# Reading a nanobody interface, mutation by mutation

The target is the toxin component of a Campylobacterota toxin-antitoxin system: MEKRVAHYNLQSIKDFISGGKYFITRTARVDYVNLGFDDDEVIEIIMSLVHQDLYKSMTTYSDNKIWQDVYHKRVNNLELYIKLQMTSEAIVISFKERT

The starting binder is a 124-residue nanobody: QVQLQESGGGLVQAGGSLRLSCTTSGFTISNFNLSWFRQAPGEEREFVGAIPFSDGSTDYADSVKGRFTISRDNAKNTFYLQMNSLKTEDTAVYYCAKIFISRDPRDPENAKYWGQGTQVTVSS

Structure prediction before any mutation:
């Protein structure tokens, strides 16, 4: 399922991140390291997101009750695809270049 | 796996010229601000110049303006420092660096990834 509005409150995601209650998936880390980003840069980019950067929210293939919010962000010459989820912590699911 | 490697250093007479290269891997150079720094023995690293990711103006330290030029070759993932009218005061180890996004390229604390450096020695 997909929708054109955020499932999670973006400020709540940011509050979890600044409170240190977050997790970055291995896939997301590999992808942004290959783009040349440091962990600190990734956090700064996510903290710079605004509601207008939202592309869509979507459910996972394996569980249609789990929503993930997709943001698009331009940083320098890079067009980024950033997928976020929130549980008891913020989760960076994807951080890669848009195709 | 960001890597930078300087090359092209050596011994040169005052008034001479030298071209340094910074070969990079693990990122696309057109996506980041890139800087040259130098360090003489017993001194802090000093800003030399920077080339922005955009088509904006290159930036130079006052001590090298008009003598040094930075350029890049995006296809080779390489950028350069052309040094002309060299002075004995230009003797140092030269480093290239990738600058953190949205950070001041003049400040060496805004770079995590450095090359190993290349020695430039200017004799009188």
């Amino acid at each position: 399922m997909e929708k054109r509005v955020a499932h999670y409150n973006l400020q709540s995601i940011k509050d979890f991140i600044s409170g240190g209650k977050y997790f970055i998936t291995r896939t997301a880390r590999v992808d942004y390291v290959n783009l040349g980003f440091d962990d600190d840069e990734v956090i700064e980019i996510i903290m710079s997101l605004v509601h207008q950067d939202l592309y869509k929210s979507m459910t996972t293939y394996s569980d249609n009750k789990i929503w993930q919010d997709v943001y698009h962000k331009r940083v320098n010459n890079l067009e980024l695809y950033i997928k976020l989820q929130m549980t008891s912590e913020a989760i960076v699911i994807s951080f890669k270049e848009r195709t | 796996q960001v890597q930078l490697q300087e090359s092209g250093g050596g011994l040169v007479q005052a008034g001479g010229s030298l071209r340094l290269s910074c070969t990079t891997s693990g990122f696309t150079i057109s996506n980041f601000n890139l800087s040259w720094f130098r360090q003489a023995p017993g001194e802090e690293r000093e800003f030399v110049g920077a080339i922005p990711f955009s088509d904006g103006s290159t930036d130079y330290a006052d001590s090298v303006k008009g003598r040094f030029t930075i350029s890049r070759d995006n296809a080779k993932n390489t950028f350069y420092l052309q040094m002309n009218s060299l002075k004995t005061e230009d003797t140092a180890v030269y480093y290239c660096a990738k600058i953190f996004i949205s950070r001041d390229p003049r400040d060496p604390e805004n770079a995590k990834y450095w090359g190993q450096g290349t020695q430039v020695t200017v004799s009188s």

The target site comprises helical residues V33, N34, L35, D40, E41 and E44, strand residues V75 and L78, and loop residues G36, F37, D38, N76 and N77. Numbering runs sequentially along each chain, without an antibody scheme.

All structures and outcomes here are computed, and none is measured. Each candidate mutates the working design, the best binder so far, and is compared with it.

## CDR3 and the acidic helix

Does K to Q at position 98 hurt binding? This CDR3 lysine hydrogen-bonds to the target's G36 backbone and forms a salt bridge with its E41.

Result: Yes, predicted binding suffers greatly, and no reliable pose emerges. Glutamine probably lacks the charge and reach needed here.

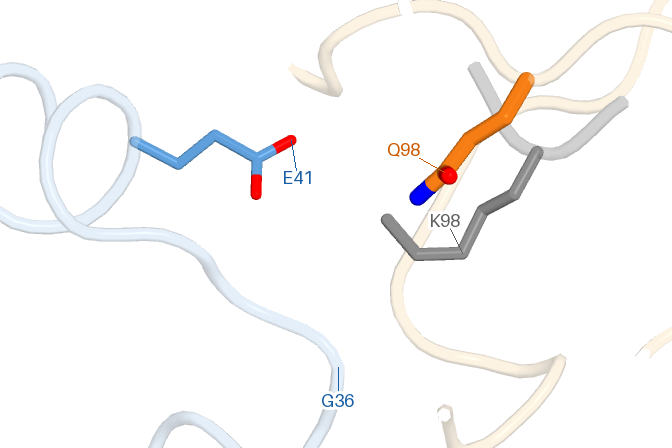
K to Q at 98 beside target G36 and E41, with the old side chain gray, the new orange and the target blue. The close-ups each come from a single predicted structure, whose polar contacts are dashed; the discussion ignores those that don't recur across predictions.

How does I to L at position 101 stack up? The isoleucine rests against target F37, E41, I45 and V75, with a backbone hydrogen bond to E41.

Result: Ahead in predicted binding, so this becomes the working design. Leucine trades target V75 for E44 and adds a backbone bond to N76. Binder F53, S102 and Y113 gain hydrogen bonds, suggesting that the different branching helps neighboring residues settle.

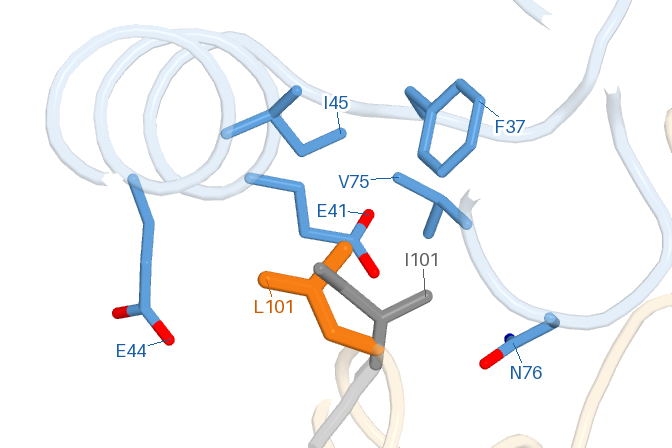
I to L at 101 among target F37, E41, E44, I45, V75 and N76.

## CDR1 and CDR3

Do G to K at position 26, F to G at 27 and S to N at 30 make the binder less effective? In CDR1, G26 and F27 graze the target around L35 and G36, while S30 makes a backbone hydrogen bond to target N77.

Result: Yes, far less effective in the prediction. No dependable pose appears. Moving a flexible glycine and removing an aromatic ring may reshape the loop.

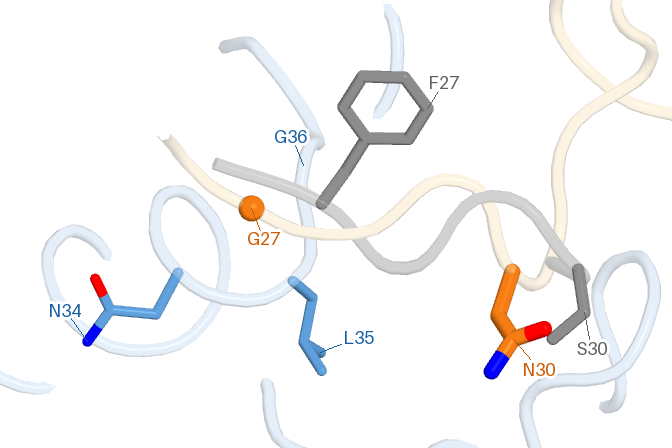
S to N at 30 and F to G at 27, laid onto the earlier pose near target N34, L35 and G36.

How would you rate T to K at position 28, F to R at 100 and N to S at 110? Only F100 steadily touches the target, at D40, E41 and E44.

Result: Most likely beneficial, by prediction, and all three join the working design. R100 pairs with target D38 and touches E41, while binder K28 and S110 make no lasting contact. Binder K98 loses its salt bridge, and L101 trades target E44 and N76 for V75. A cation plausibly suits this acidic patch, though no mutation is isolated.

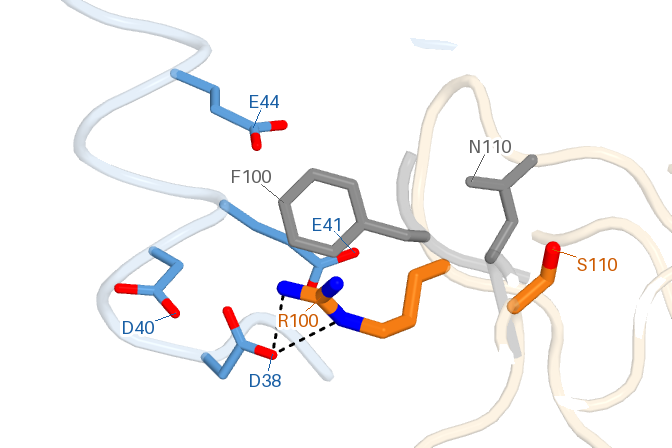
F to R at 100 and N to S at 110, with target D38, D40, E41 and E44.

## CDR2 and the middle of CDR3

Does F to M at position 53 improve binding? This CDR2 residue lies against target N76 and N77, with a backbone bond to N77.

Result: No, predicted binding is far worse. Methionine keeps only target N76, and binder R100 leaves target E41. A flexible chain may cover these amides less well than a flat ring.

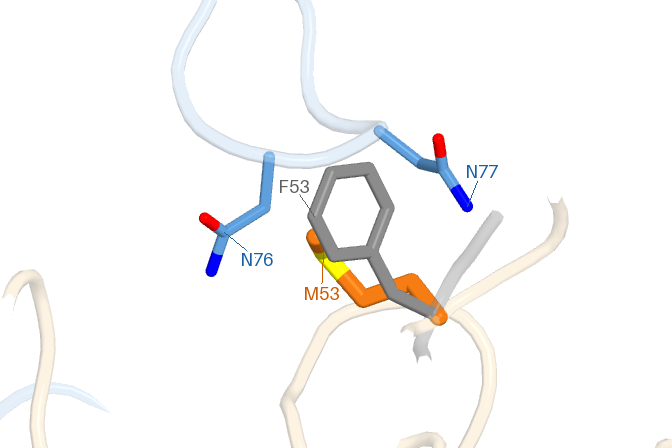
F to M at 53 beside target N76 and N77.

Would binding be better or worse after R to L at position 100, R to G at 103 and D to E at 107? The arginines pair with target D38 and E44, respectively; binder D107 has no steady partner.

Result: Worse, the prediction says. Both salt bridges vanish, which probably outweighs a new hydrogen bond from binder S102 to target E44.

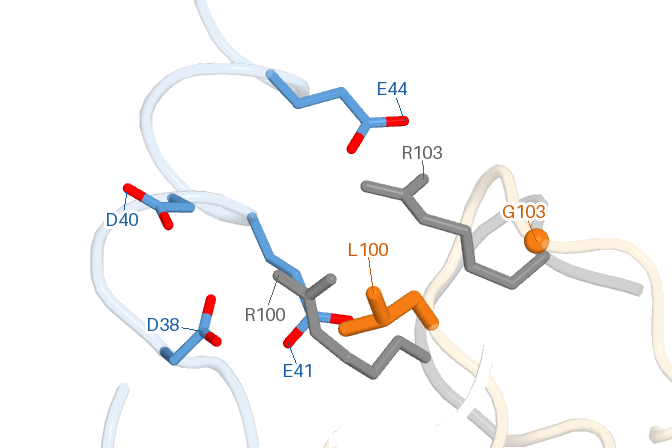
R to L at 100 and R to G at 103, with target D38, D40, E41 and E44.

Does K to N at position 98 hurt, now that the lysine holds only the target's G36 backbone?

Result: Yes, computed binding falls sharply, with no trustworthy pose. As with glutamine, the likely loss is reach or charge, apparently valuable even without a direct salt bridge.

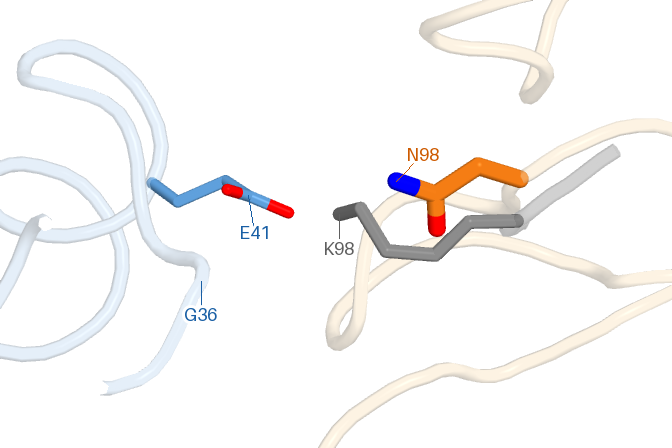
K to N at 98 near target G36 and E41.

How does L to D at position 101 compare? The leucine nestles among target F37, E41, I45 and V75.

Result: Far behind in predicted binding. Aspartate still touches target I45 but loses F37 and V75, and sits close to E41 and E44. Charge repulsion and lost hydrophobic contact probably both contribute.

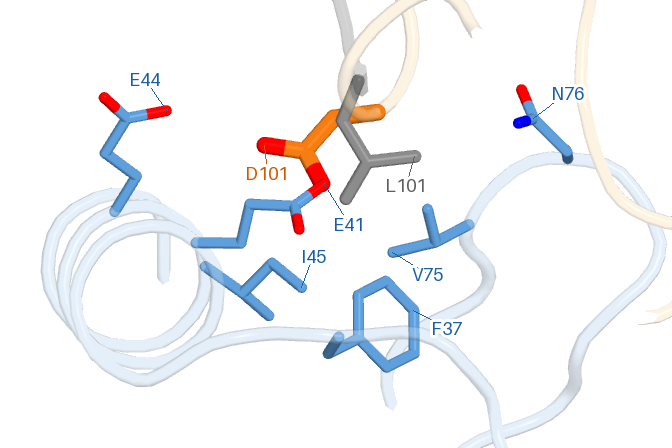
L to D at 101 among target F37, E41, E44, I45 and V75.

## The aromatic positions and their neighbors

Do F to W at position 32, F to T at 53 and R to P at 103 make the binder less effective? F32 covers target G36 and F37, F53 covers target N76 and N77, and R103 pairs with target E44.

Result: Yes, far less effective as modelled. W32 adds a hydrogen bond to the target's L35 backbone, but T53 covers less and P103 loses the salt bridge. Those losses may dominate.

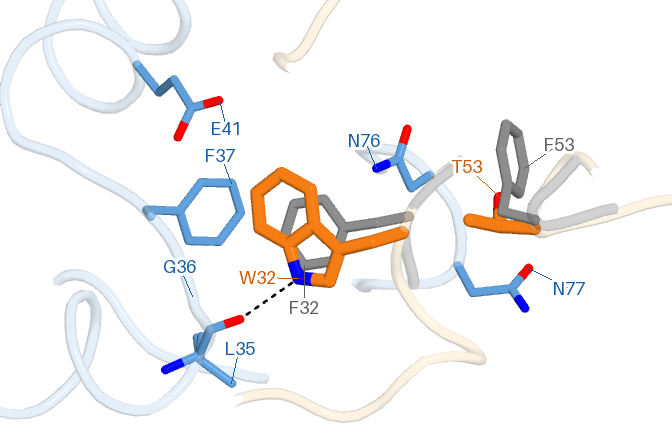
F to W at 32 and F to T at 53, with target L35, G36, F37, N76 and N77.

How would you rate F to Y at position 53, where the ring meets target N76 and N77?

Result: Most likely neutral for predicted binding, so F53 stays. Tyrosine keeps the same contacts, suggesting that the ring matters and the hydroxyl adds little.

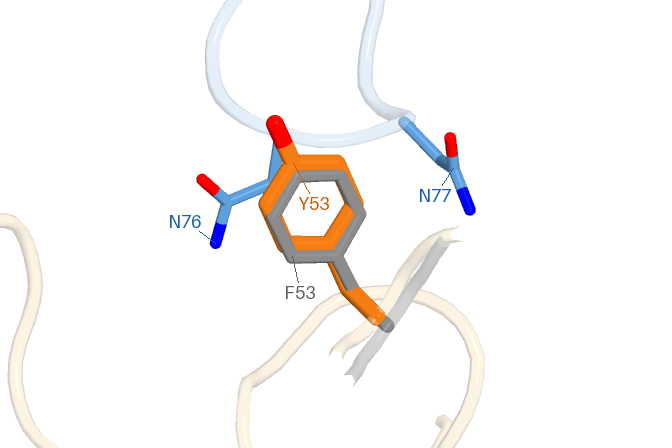
F to Y at 53 beside target N76 and N77.

Do N to Y at position 31, F to T at 53 and L to Y at 101 improve binding? N31 meets target N76 and L78, F53 the target's asparagine pair, and L101 its hydrophobic patch.

Result: No, predicted binding drops. Y31, T53 and Y101 gain hydrogen bonds to target E97, N76 and S48, respectively. These may not repay losing the ring at 53 and the contact between 101 and target F37.

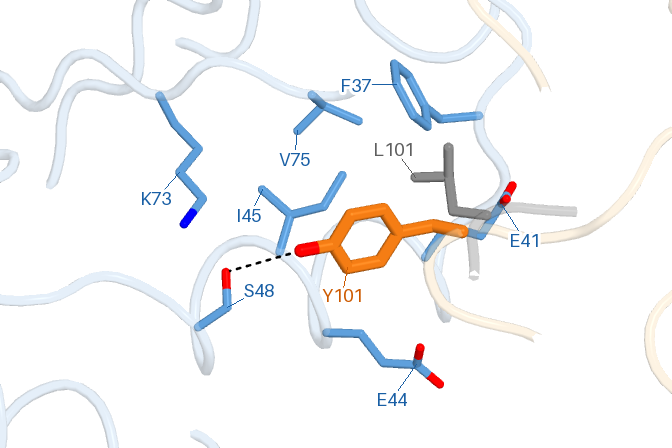
L to Y at 101 among target F37, E41, E44, I45, S48 and V75.

Would binding be better or worse after G to A at position 26, F to N at 53 and R to K at 100? G26 skims target V33 through G36, F53 meets target N76 and N77, and R100 pairs with target D38.

Result: Much worse, by prediction. A26 still only skims the surface, N53 loses target N77, and K100 finds no steady partner. The missing ring is a plausible cause, though it is not isolated.

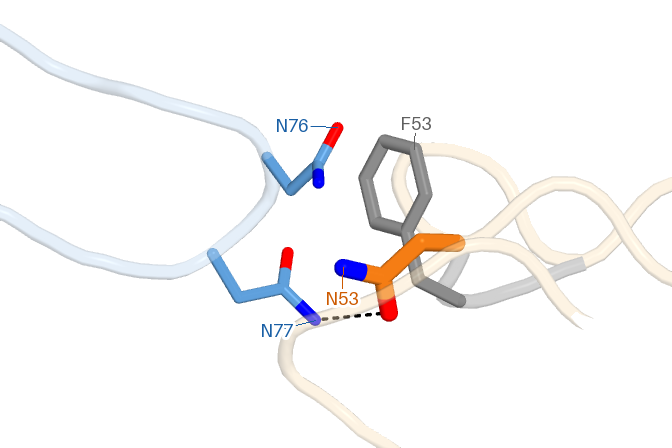
F to N at 53 beside target N76 and N77.

Do F to W at position 27 and R to N at 100 hurt? F27 brushes target N34 through G36, while R100 engages target D38 and E41.

Result: Yes, predicted binding suffers badly. W27 presses against target V33 and G36, N100 lacks the salt bridge, and the pose shifts. Binder S30 and N31 lose their backbone bonds to target N77 and N76, perhaps because the larger ring displaces CDR1.

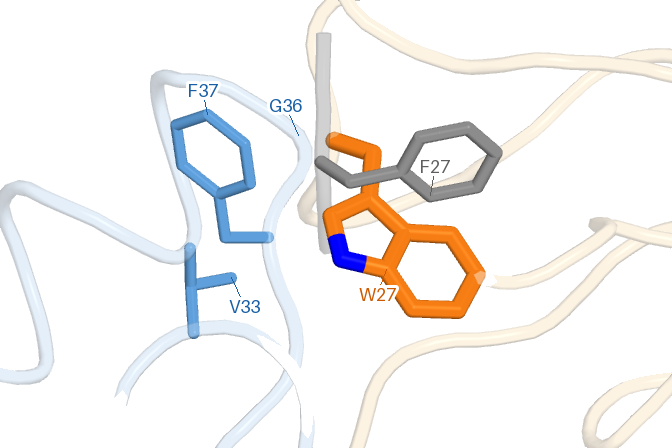
F to W at 27 near target V33, G36 and F37, with the old binder laid onto the new pose.

How does a candidate with N to P at position 33 and F to W at 53 stack up? N33 has no steady target contact; F53 lies along target N76 and N77.

Result: Far behind in computed binding, without a reliable pose to explain why. Proline may strain CDR1, or tryptophan may be too bulky.

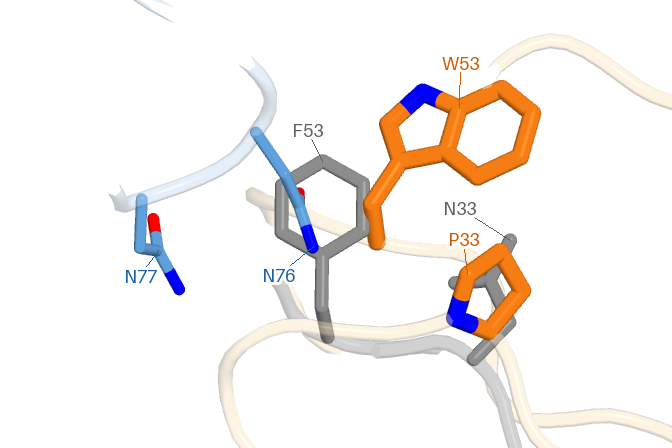
F to W at 53 and N to P at 33, with target N76 and N77.

Do F to Y at positions 32 and 53, plus R to L at 100, make the binder less effective? The rings cover target G36, F37, N76 and N77, and the arginine pairs with target D38.

Result: Yes, far less effective in the prediction. Y32 hydrogen-bonds to the target's L35 and G36 backbone, Y53 lacks the bond to target N77, and L100 cannot form a salt bridge. Since Y53 alone is neutral, suspicion falls on 32, 100 or the combination.

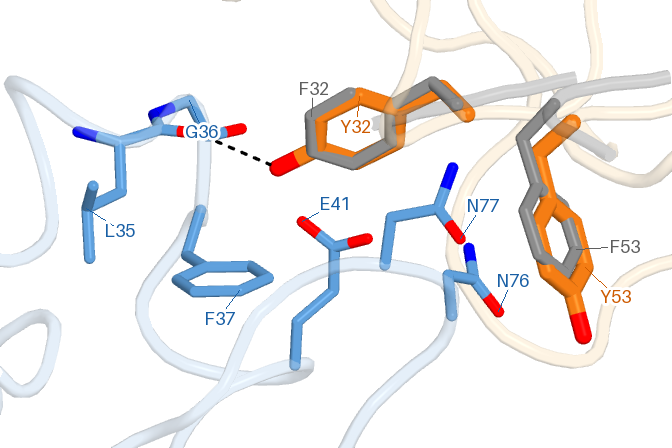
F to Y at 32 and 53, with target L35, G36, F37, N76 and N77.

## CDR3 and the target's aspartates

How would you rate R to K at position 100 with L to I at 101? R100 engages target D38 and E41; L101 touches target F37, E41, I45 and V75.

Result: Most likely beneficial for predicted binding, and both enter the working design. K100 pairs with target D38 and D40, while I101 keeps target F37, V75 and the backbone bond to E41. Binder R103 gains a salt bridge to target D40, and binder K112 loses its bridge to target D38. Because leucine wins earlier and lysine elsewhere finds no partner, the benefit probably depends on context.

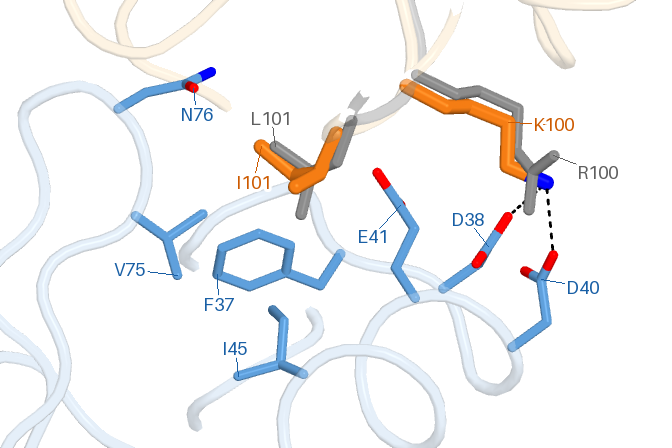
L to I at 101 and R to K at 100, with target F37, D38, D40, E41 and V75.

## The whole interface

That candidate is the best overall, predicted to bind far better than the start: QVQLQESGGGLVQAGGSLRLSCTTSGFKISNFNLSWFRQAPGEEREFVGAIPFSDGSTDYADSVKGRFTISRDNAKNTFYLQMNSLKTEDTAVYYCAKIKISRDPRDPESAKYWGQGTQVTVSS

Its net mutations are T to K at 28, F to K at 100 and N to S at 110.

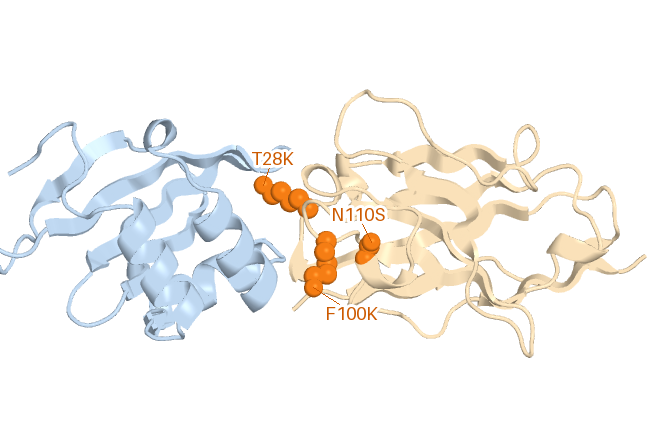
The final complex, with the target pale blue, the binder pale orange and side chains that differ from the start as orange spheres.

What does this target want? The predictions favor a positive CDR3 facing its acidic patch: lysine at 98 and, on evidence from combined mutations, lysine or arginine at 100 and arginine at 103. They favor leucine or isoleucine at 101 against target F37, and phenylalanine or tyrosine at 53 against target N76 and N77. CDR1 supports these with backbone bonds from 30 and 31 and a phenylalanine at 32.

They disfavor neutral amides at 98, aspartate at 101, methionine at 53, and combinations that remove CDR3's positive charges or risk reshaping CDR1. Extra hydrogen bonds do not by themselves ensure better predicted binding.